# A nanobody against the strand surface of a DUF177 protein

The exposed side of a β-sheet poses a mixed problem in recognition. Small hydrocarbon groups, hydroxyls and charges lie side by side, and a partner has to cover the first without stranding the others away from water. Here the strands belonged to a DUF177 domain-containing protein from *Porphyromonas*, and the binder was a nanobody (VHH).

Target sequence: MSHGGHYTIHFKGLPQGVSTEDFVADSAFLESRPTFDLSGGPVACAIRIDRVGDTFDLQLTLSGSVETHCDRCLAPLEMRVDMTQHLVVKLGNQYEEVSDEEIIVPHHSPSLDCADLIYDLIVLSLPISRMHPDGACAEDMQAILDDLDPTAEGEKDGRWAKLDALRDSLQQEKDK

Starting nanobody: EVQLVESGGGLVQAGGSLRLSCVASGIPIRDSLMAWYRQPPGNERDWVATIFKDVAFYADSVKGRFTVSRDNAKNTLYLQMNSLEPEDTATYYCWDGINQIWGQGTLVTVSS

Predicted structure:
């Protein structure tokens, strides 16, 4: 199995220079976290780690698809995940998320559980509107929605425009 | 340095088949995150397929018609394209997600 603790990177013993870690966000992973109505998968997560001393430069690249429901017609919707994120990990005395791009992990247990990070990156990669392309919804359902719902999706859902606060507010649940 | 070189593009009739190759040099592609993208004339680059270890993912528009695979001995990524349609006309690019490197592309033209 290529995953220590499923989604954990162990930094002890990594060589200087470049190495890689691999994770897959499958349907069990996505469905275990119900907040954003994601299922399906798989989403590959390739992590390039460039070690210089005790500083680890991570590049996380996510590629795959997820399944959700169209915000307009509520029918199943497949969405592509395509995301690259940079993260610096350093060793220190205790775990600390210094910023959205820098984490400190403890010397005595130099590891990082990436499960929440991977899930958050998948969500971040999705478009602001989770909808079929124009005209691809079922015509009858699309016409009904246009007639009956002038208020529900009349303006953009600011989910991603609100993302500027997301890192501090993830525990607040974004129900609509 | 990692370099990706695509080949195998050309003119093909609708309904036909074509196999694209992407030869990698400078790093082995085994177990890497690799993908094919395509750029139709006058349009943005679209994702086509990804291969990661033993798992392959496909855009809906190509599922069942295209197959991505790799040959570790030849350090080569392939895209087998069957049942080609005129809307498959594009420049096809190979991408290495680990090294963030693109090939120069190979043109596929599907005529009616």
């Amino acid at each position: 199995m290529s995953h220590g603790g499923h989604y954990t990177i162990h930094f002890k013993g990594l060589p200087q220079g470049v190495s890689t870690e691999d994770f897959v966000a499958d349907s069990a992973f996505l469905e275990s976290r119900p907040t954003f109505d994601l299922s399906g998968g798989p989403v590959a997560c390739a992590i390039r780690i460039d070690r210089v001393g005790d500083t680890f430069d991570l590049q996380l690249t996510l590629s795959g698809s997820v399944e959700t429901h169209c915000d307009r017609c509520l029918a199943p919707l497949e969405m592509r995940v395509d995301m690259t994120q940079h993260l610096v990990v350093k060793l220190g005395n205790q775990y600390e998320e210094v910023s959205d791009e820098e984490i400190i992990v403890p010397h005595h247990s130099p590891s990082l559980d990436c499960a929440d990070l991977i899930y958050d990156l998948i969500v971040l990669s999705l478009p602001i509107s989770r909808m079929h392309p124009d005209g691809a919804c079922a015509e009858d359902m699309q016409a009904i929605l246009d007639d009956l719902d002038p208020t529900a999706e009349g303006e953009k859902d600011g989910r991603w425009a609100k993302l500027d606060a997301l890192r501090d507010s993830l525990q607040q649940e974004k129900d609509k | 340095e990692v370099q990706l070189v695509e080949s195998g593009g050309g003119l093909v009739q609708a309904g036909g088949s074509l196999r694209l190759s992407c030869v990698a040099s400078g790093i082995p592609i085994r177990d890497s995150l690799m993908a094919w993208y395509r750029q139709p004339p006058g349009n943005e680059r679209d994702w086509v397929a990804t291969i990661f270890k033993d798992v392959a993912f496909y855009a809906d528009s190509v599922k069942g018609r295209f197959t991505v695979s790799r040959d570790n001995a030849k350090n080569t990524l392939y895209l087998q394209m069957n049942s080609l349609e005129p809307e498959d006309t594009a420049t096809y690019y190979c991408w290495d997600g680990i090294n963030q490197i693109w090939g120069q592309g190979t043109l596929v033209t599907v005529s009616s």

Structures were computed rather than measured, and each mutation's effect was inferred from how a structure prediction model rated the interface. Residues are numbered sequentially along each chain, without an antibody scheme. All mutations were in the nanobody, and each mutant was compared with the reference, the best design up to that point.

## CDR1 and CDR3 around target Thr61

Leu33His, in CDR1, lowered predicted affinity. Leucine had rested against target Ala46, Thr61 and Ser63, whereas the histidine mutant could not be placed reliably. A rigid, polar ring was probably a poor substitute for hydrocarbon over these small side chains.

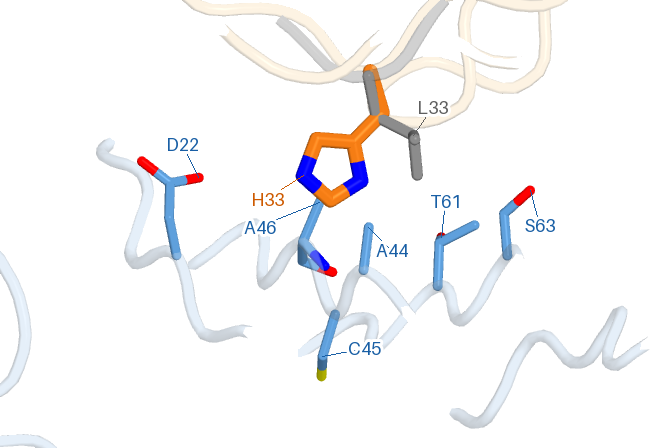
Leu33His on the reference pose near target Ala46, Thr61 and Ser63, with the old side chain gray, the new one orange and target residues blue. Each close-up shows one of several predicted models, with close polar atoms joined by dashes; the description keeps to bonds found in a majority of the models.

Gly97Met, in CDR3, gave a poorer predicted binder. The glycine backbone had formed a hydrogen bond with target Thr61, and no dependable complex emerged with methionine. So close a backbone approach may have left little room for a side chain.

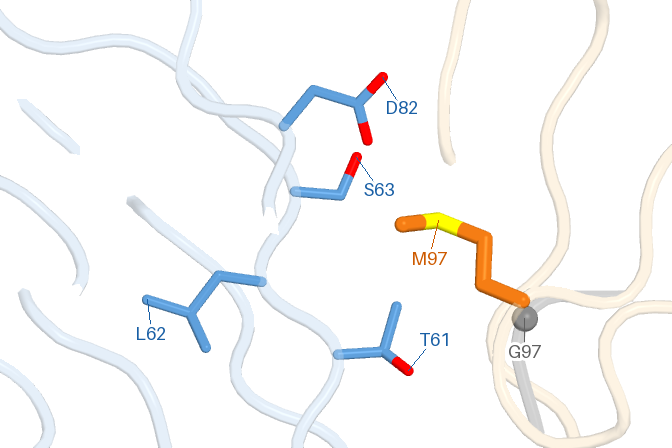
Gly97Met on the reference pose, beside target Thr61, Ser63 and Asp82.

Gln100Ser, further along CDR3, was expected to hurt. Glutamine had lain against target Gln59 and hydrogen-bonded to target Thr61. The mutant's placement was uncertain, but serine, although polar, was plausibly too short to reach either partner.

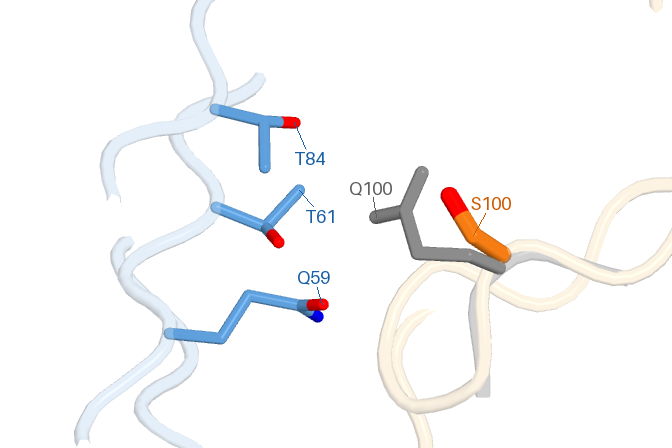
Gln100Ser on the reference pose, with target Gln59, Thr61 and Thr84.

## The CDR2 and CDR3 sides of the interface

With Phe52Leu, in CDR2, predicted affinity was higher. Phenylalanine had touched target Asp22, Val24 and Ala44; leucine kept the first and last. Elsewhere, binder Arg45 gained a backbone hydrogen bond with target Arg80, binder Lys63 lost its salt bridge to target Glu78, and binder Asp60 approached the like-charged target Glu67. The smaller side chain may have let the nanobody settle differently, though these shifts were not all favorable. This mutant became the reference.

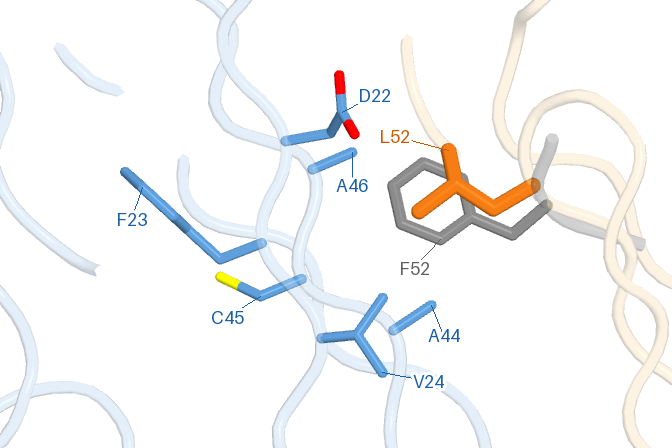
Phe52Leu beside target Asp22, Val24 and Ala44.

Trp95Gly with Gly97Ile made the nanobody far less likely to bind, by the model. Tryptophan had covered target Thr61, and the glycine backbone had hydrogen-bonded to target Gln59 and Thr61. No convincing arrangement remained. Either the loss of the ring or the added bulk at position 97 could have been responsible.

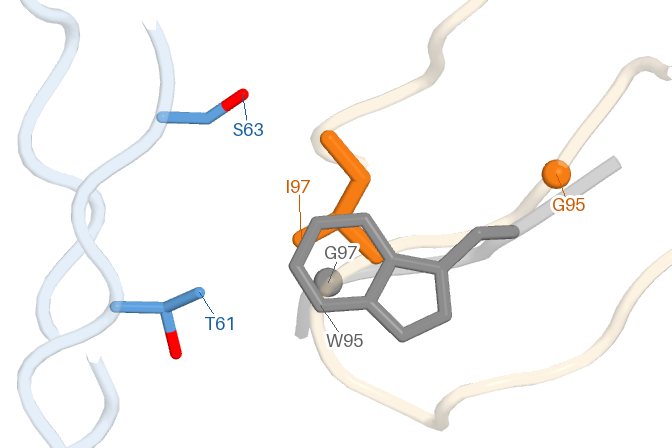
Trp95Gly and Gly97Ile near target Thr61 and Ser63.

Val55Ala with Ala59Lys, both in CDR2, was predicted to boost binding. Position 55 had no persistent target contact before or after, and position 59 only grazed target Glu78 in either form. Binder Gln100 stopped resting on target Gln59. Lysine near a glutamate might have offered some electrostatic attraction, but the contacts did not explain the gain. Both mutations were carried forward.

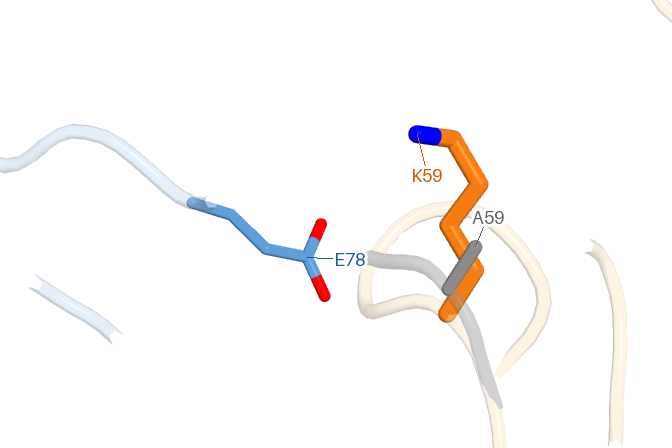
Ala59Lys and target Glu78.

## CDR2 over target Asp22 and Ala44

Predicted affinity was much lower for Leu52Tyr with Lys53Gly. Leucine had contacted target Asp22 and Ala44, while lysine had lain along that same aspartate and formed a salt bridge with it. The mutant had no well-defined position on the target. Removing the charge pair and introducing a bulky phenol were both plausible costs, and could not be separated.

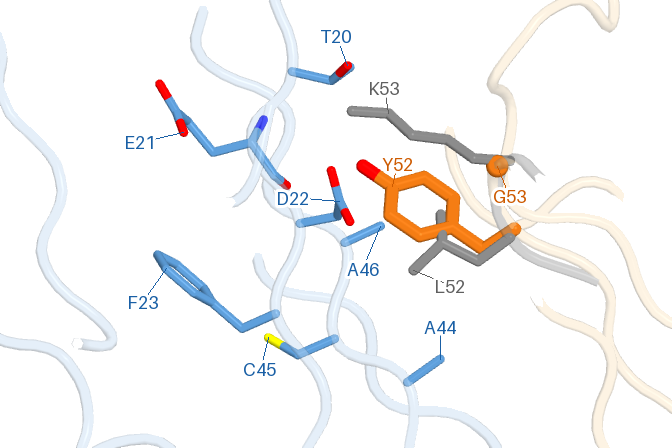
Leu52Tyr and Lys53Gly on the reference pose, near target Asp22 and Ala44.

Phe57Ile produced a far poorer predicted binder. The aromatic ring had spanned a hydrophobic patch made of target Val24, Pro42 and Ala44, and the model found no reliable placement without it. In this version of the loop, isoleucine may have covered too little of the patch.

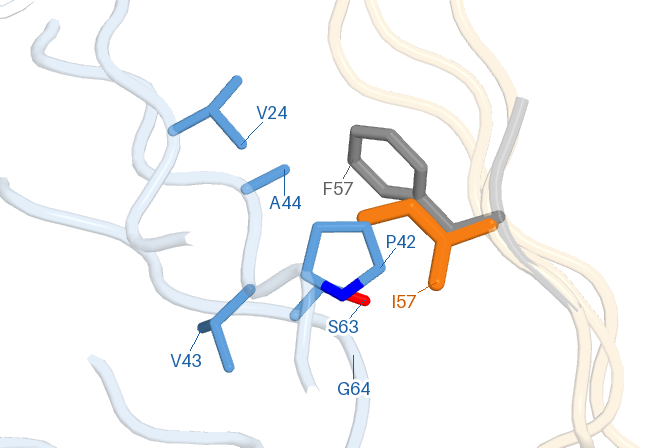
Phe57Ile on the reference pose, over target Val24, Pro42 and Ala44.

Together, Leu52Val and the CDR3 mutation Ile98Val were predicted to diminish binding sharply. Leucine had reached target Asp22 and Ala44; isoleucine had leaned on target Arg48 and made a backbone hydrogen bond with target Gln59. Each mutation removed one carbon, perhaps loosening two parts of the interface at once, but the complex was too uncertain to show this.

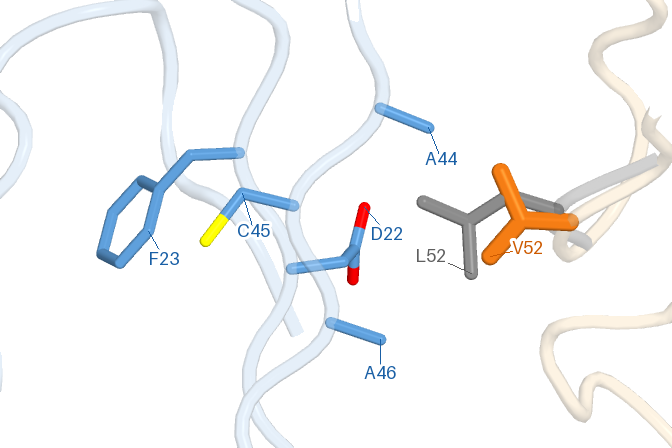
Leu52Val on the reference pose, with target Asp22, Ala44 and Ala46.

## The hydroxyls of target Thr61 and Ser63

Trp95Asp left the nanobody less likely to bind, by the model. The indole's contact with target Thr61 gave way to a carboxylate close to target Asp82, a presumably repulsive pairing. Binder Tyr37 moved its hydrogen bond from that aspartate to target Ser63 and came against target Arg80, and binder Lys59 gained a salt bridge to target Glu78. Meanwhile, binder Leu52 left target Ala44, and binder Asp60 lost a backbone hydrogen bond with target Glu78. The new interactions apparently did not repay the lost packing and the charge conflict.

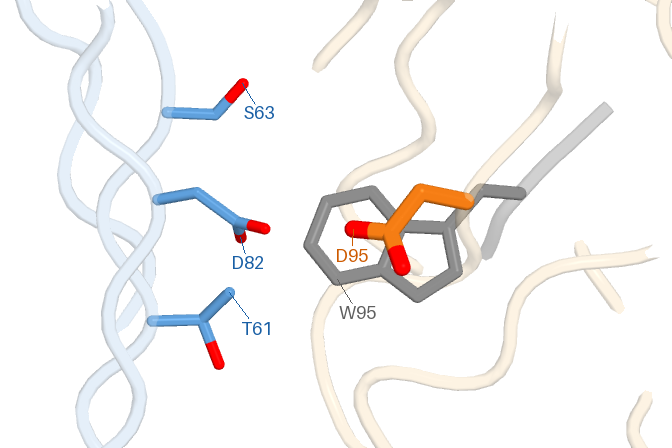
Trp95Asp near target Thr61, Ser63 and Asp82.

Thr50His with Leu52Ile, both in CDR2, was expected to hurt greatly. Threonine had both touched and hydrogen-bonded to target Ser63, and leucine had met target Asp22 and Ala44. No trustworthy pose was obtained. Histidine may have been too large for the hydroxyl pairing, or isoleucine may have branched too near the backbone.

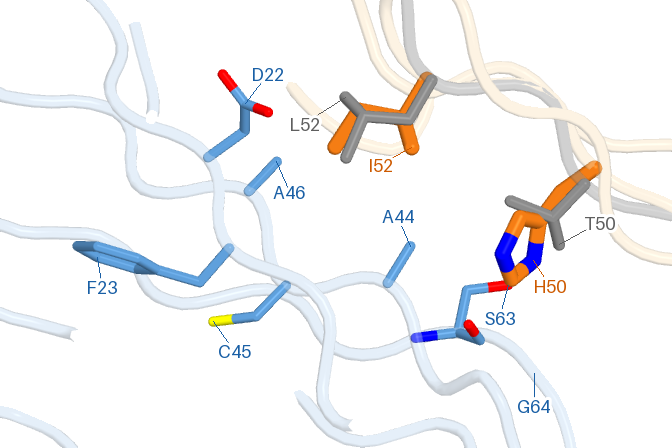
Thr50His and Leu52Ile on the reference pose, with target Asp22, Ala44 and Ser63.

For Gly97Tyr, predicted affinity was far lower. The reference had a backbone hydrogen bond from this glycine to target Thr61, while the mutant lacked a credible binding mode. Like methionine before it, tyrosine suggested that this position could not accommodate bulk.

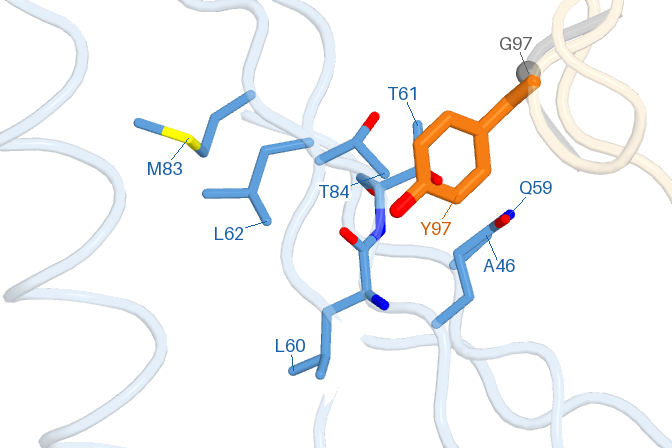
Gly97Tyr on the reference pose, among target Gln59, Thr61 and Thr84.

Combining Thr50Gly with Gln100Ser yielded a much poorer predicted binder. Threonine had paired with target Ser63, and glutamine by now hydrogen-bonded to target Thr84. The mutant could not be positioned with confidence, and shortening both side chains probably sacrificed both bonds. Gln100Ser had already been unfavorable alone, so the share due to Thr50Gly was unknown.

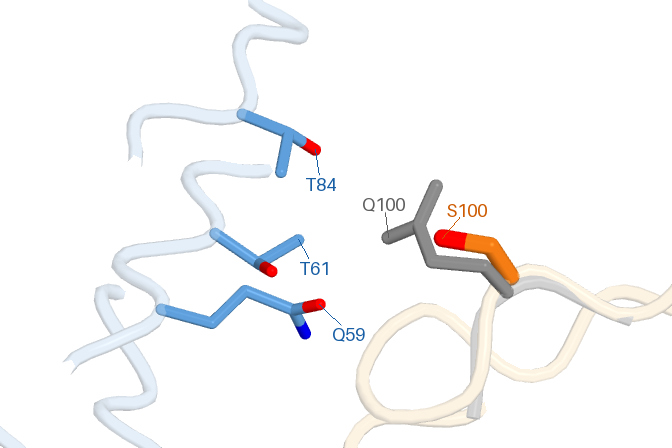
Gln100Ser on the reference pose, near target Gln59, Thr61 and Thr84.

## The periphery of CDR1

Pro28Thr made binding more likely, by the model. Neither residue kept any regular contact with the target, so the interface offered no direct explanation. Releasing proline's backbone constraint may have affected the shape of CDR1. The mutation was kept in the reference.

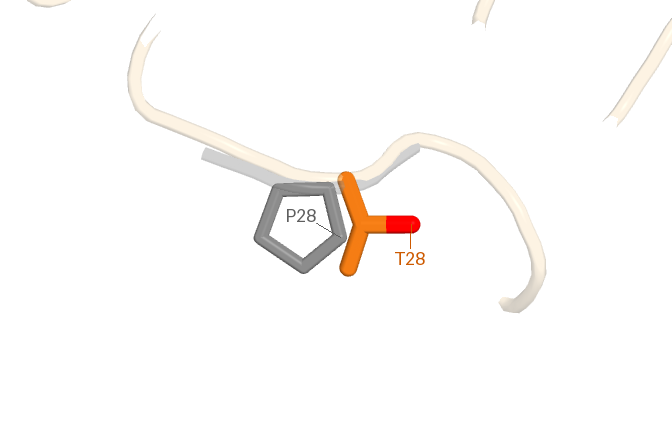
Pro28Thr, with no target residue near enough to be drawn.

## CDR2 from target Pro42 to Ser63

Phe57Ile, tested on the reference that now carried Thr28, was predicted to diminish binding severely. As before, phenylalanine had covered target Val24, Pro42 and Ala44, and the isoleucine mutant found no secure placement. The CDR1 change had not made the ring dispensable.

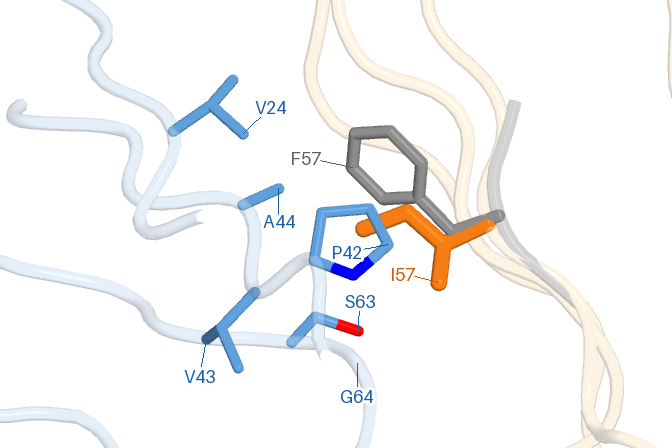
Phe57Ile on the reference pose, facing target Val24, Pro42 and Ala44.

Ala55Val with Phe57Ile gave a better predicted binder. Where phenylalanine had covered target Val24, Pro42 and Ala44, isoleucine sat on target Pro42, Val43 and Ala44. Alanine at position 55 had made no lasting contact, but the restored valine brushed target Val24 and Pro42.

This mutant differed from the preceding one only at position 55, so valine was what made isoleucine acceptable. The two branched side chains may have shared a patch that the ring had covered alone, although valine's contact was light and an effect on loop shape was also possible. The pair entered the reference.

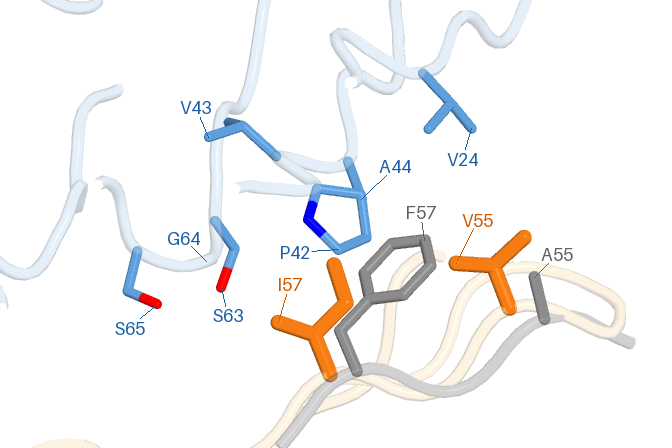
Ala55Val and Phe57Ile beside target Val24, Pro42, Val43 and Ala44.

Thr50Ile with Leu52Val lowered predicted affinity steeply. Threonine had hydrogen-bonded to target Ser63, and leucine now touched target Asp22, Ala44 and Ala46. The mutant's binding geometry was unresolved. Isoleucine lacked the hydroxyl and valine lacked leucine's reach, and either deficit could have mattered.

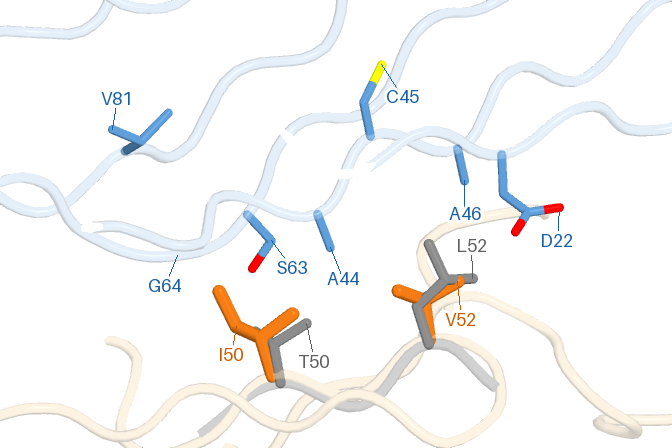
Thr50Ile and Leu52Val on the reference pose, near target Asp22, Ala44, Ala46 and Ser63.

## The interface as a whole

The best design overall was the mutant made by Ala55Val with Phe57Ile. It differed from the start by Pro28Thr, Phe52Leu, Phe57Ile and Ala59Lys, since position 55 had returned to valine. It was a far better predicted binder than the starting nanobody, and its interface was modelled with confidence.

Final nanobody: EVQLVESGGGLVQAGGSLRLSCVASGITIRDSLMAWYRQPPGNERDWVATILKDVAIYKDSVKGRFTVSRDNAKNTLYLQMNSLEPEDTATYYCWDGINQIWGQGTLVTVSS

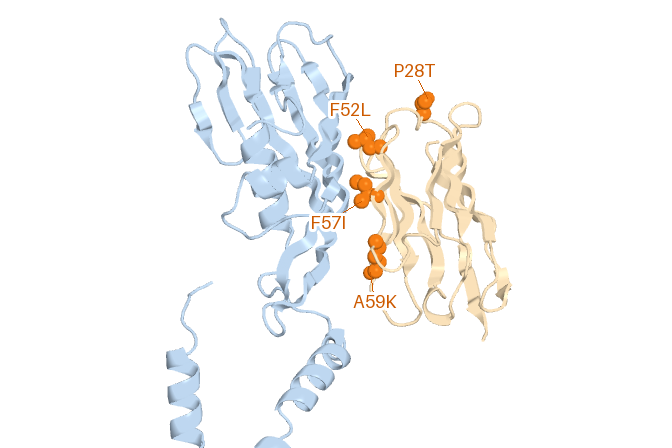
The final complex, with the target pale blue, the binder pale orange and side chains that differ from the start as orange spheres.

The predictions favored medium-sized aliphatic side chains over the target's small nonpolar residues. Binder Leu33 and Leu52 covered target Ala44 and Ala46, and binder Ile57 suited the patch around target Pro42, provided that binder Val55 accompanied it. In CDR3 they favored a large aromatic Trp95, a bare Gly97 for the backbone approach to target Thr61, and a long polar Gln100 reaching target Thr84, with binder Ile98 lying against target Ala46 and Arg48.

The favored design also kept polar partners matched: binder Thr50 with target Ser63 and binder Lys53 with target Asp22, although neither was mutated alone. In the nanobody framework, which was not varied, Tyr37 hydrogen-bonded to target Asp82, while Asp46 and Trp47 met target Arg80. Binder Thr28 and Lys59 were retained without a clear structural explanation.

The predictions disfavored histidine at position 33, a negative charge at 95, bulk at 97, shortening to serine at 100, and isoleucine at 57 alongside alanine at 55. Every replacement of binder Thr50 or Leu52 also fared badly, though always in company with a second mutation.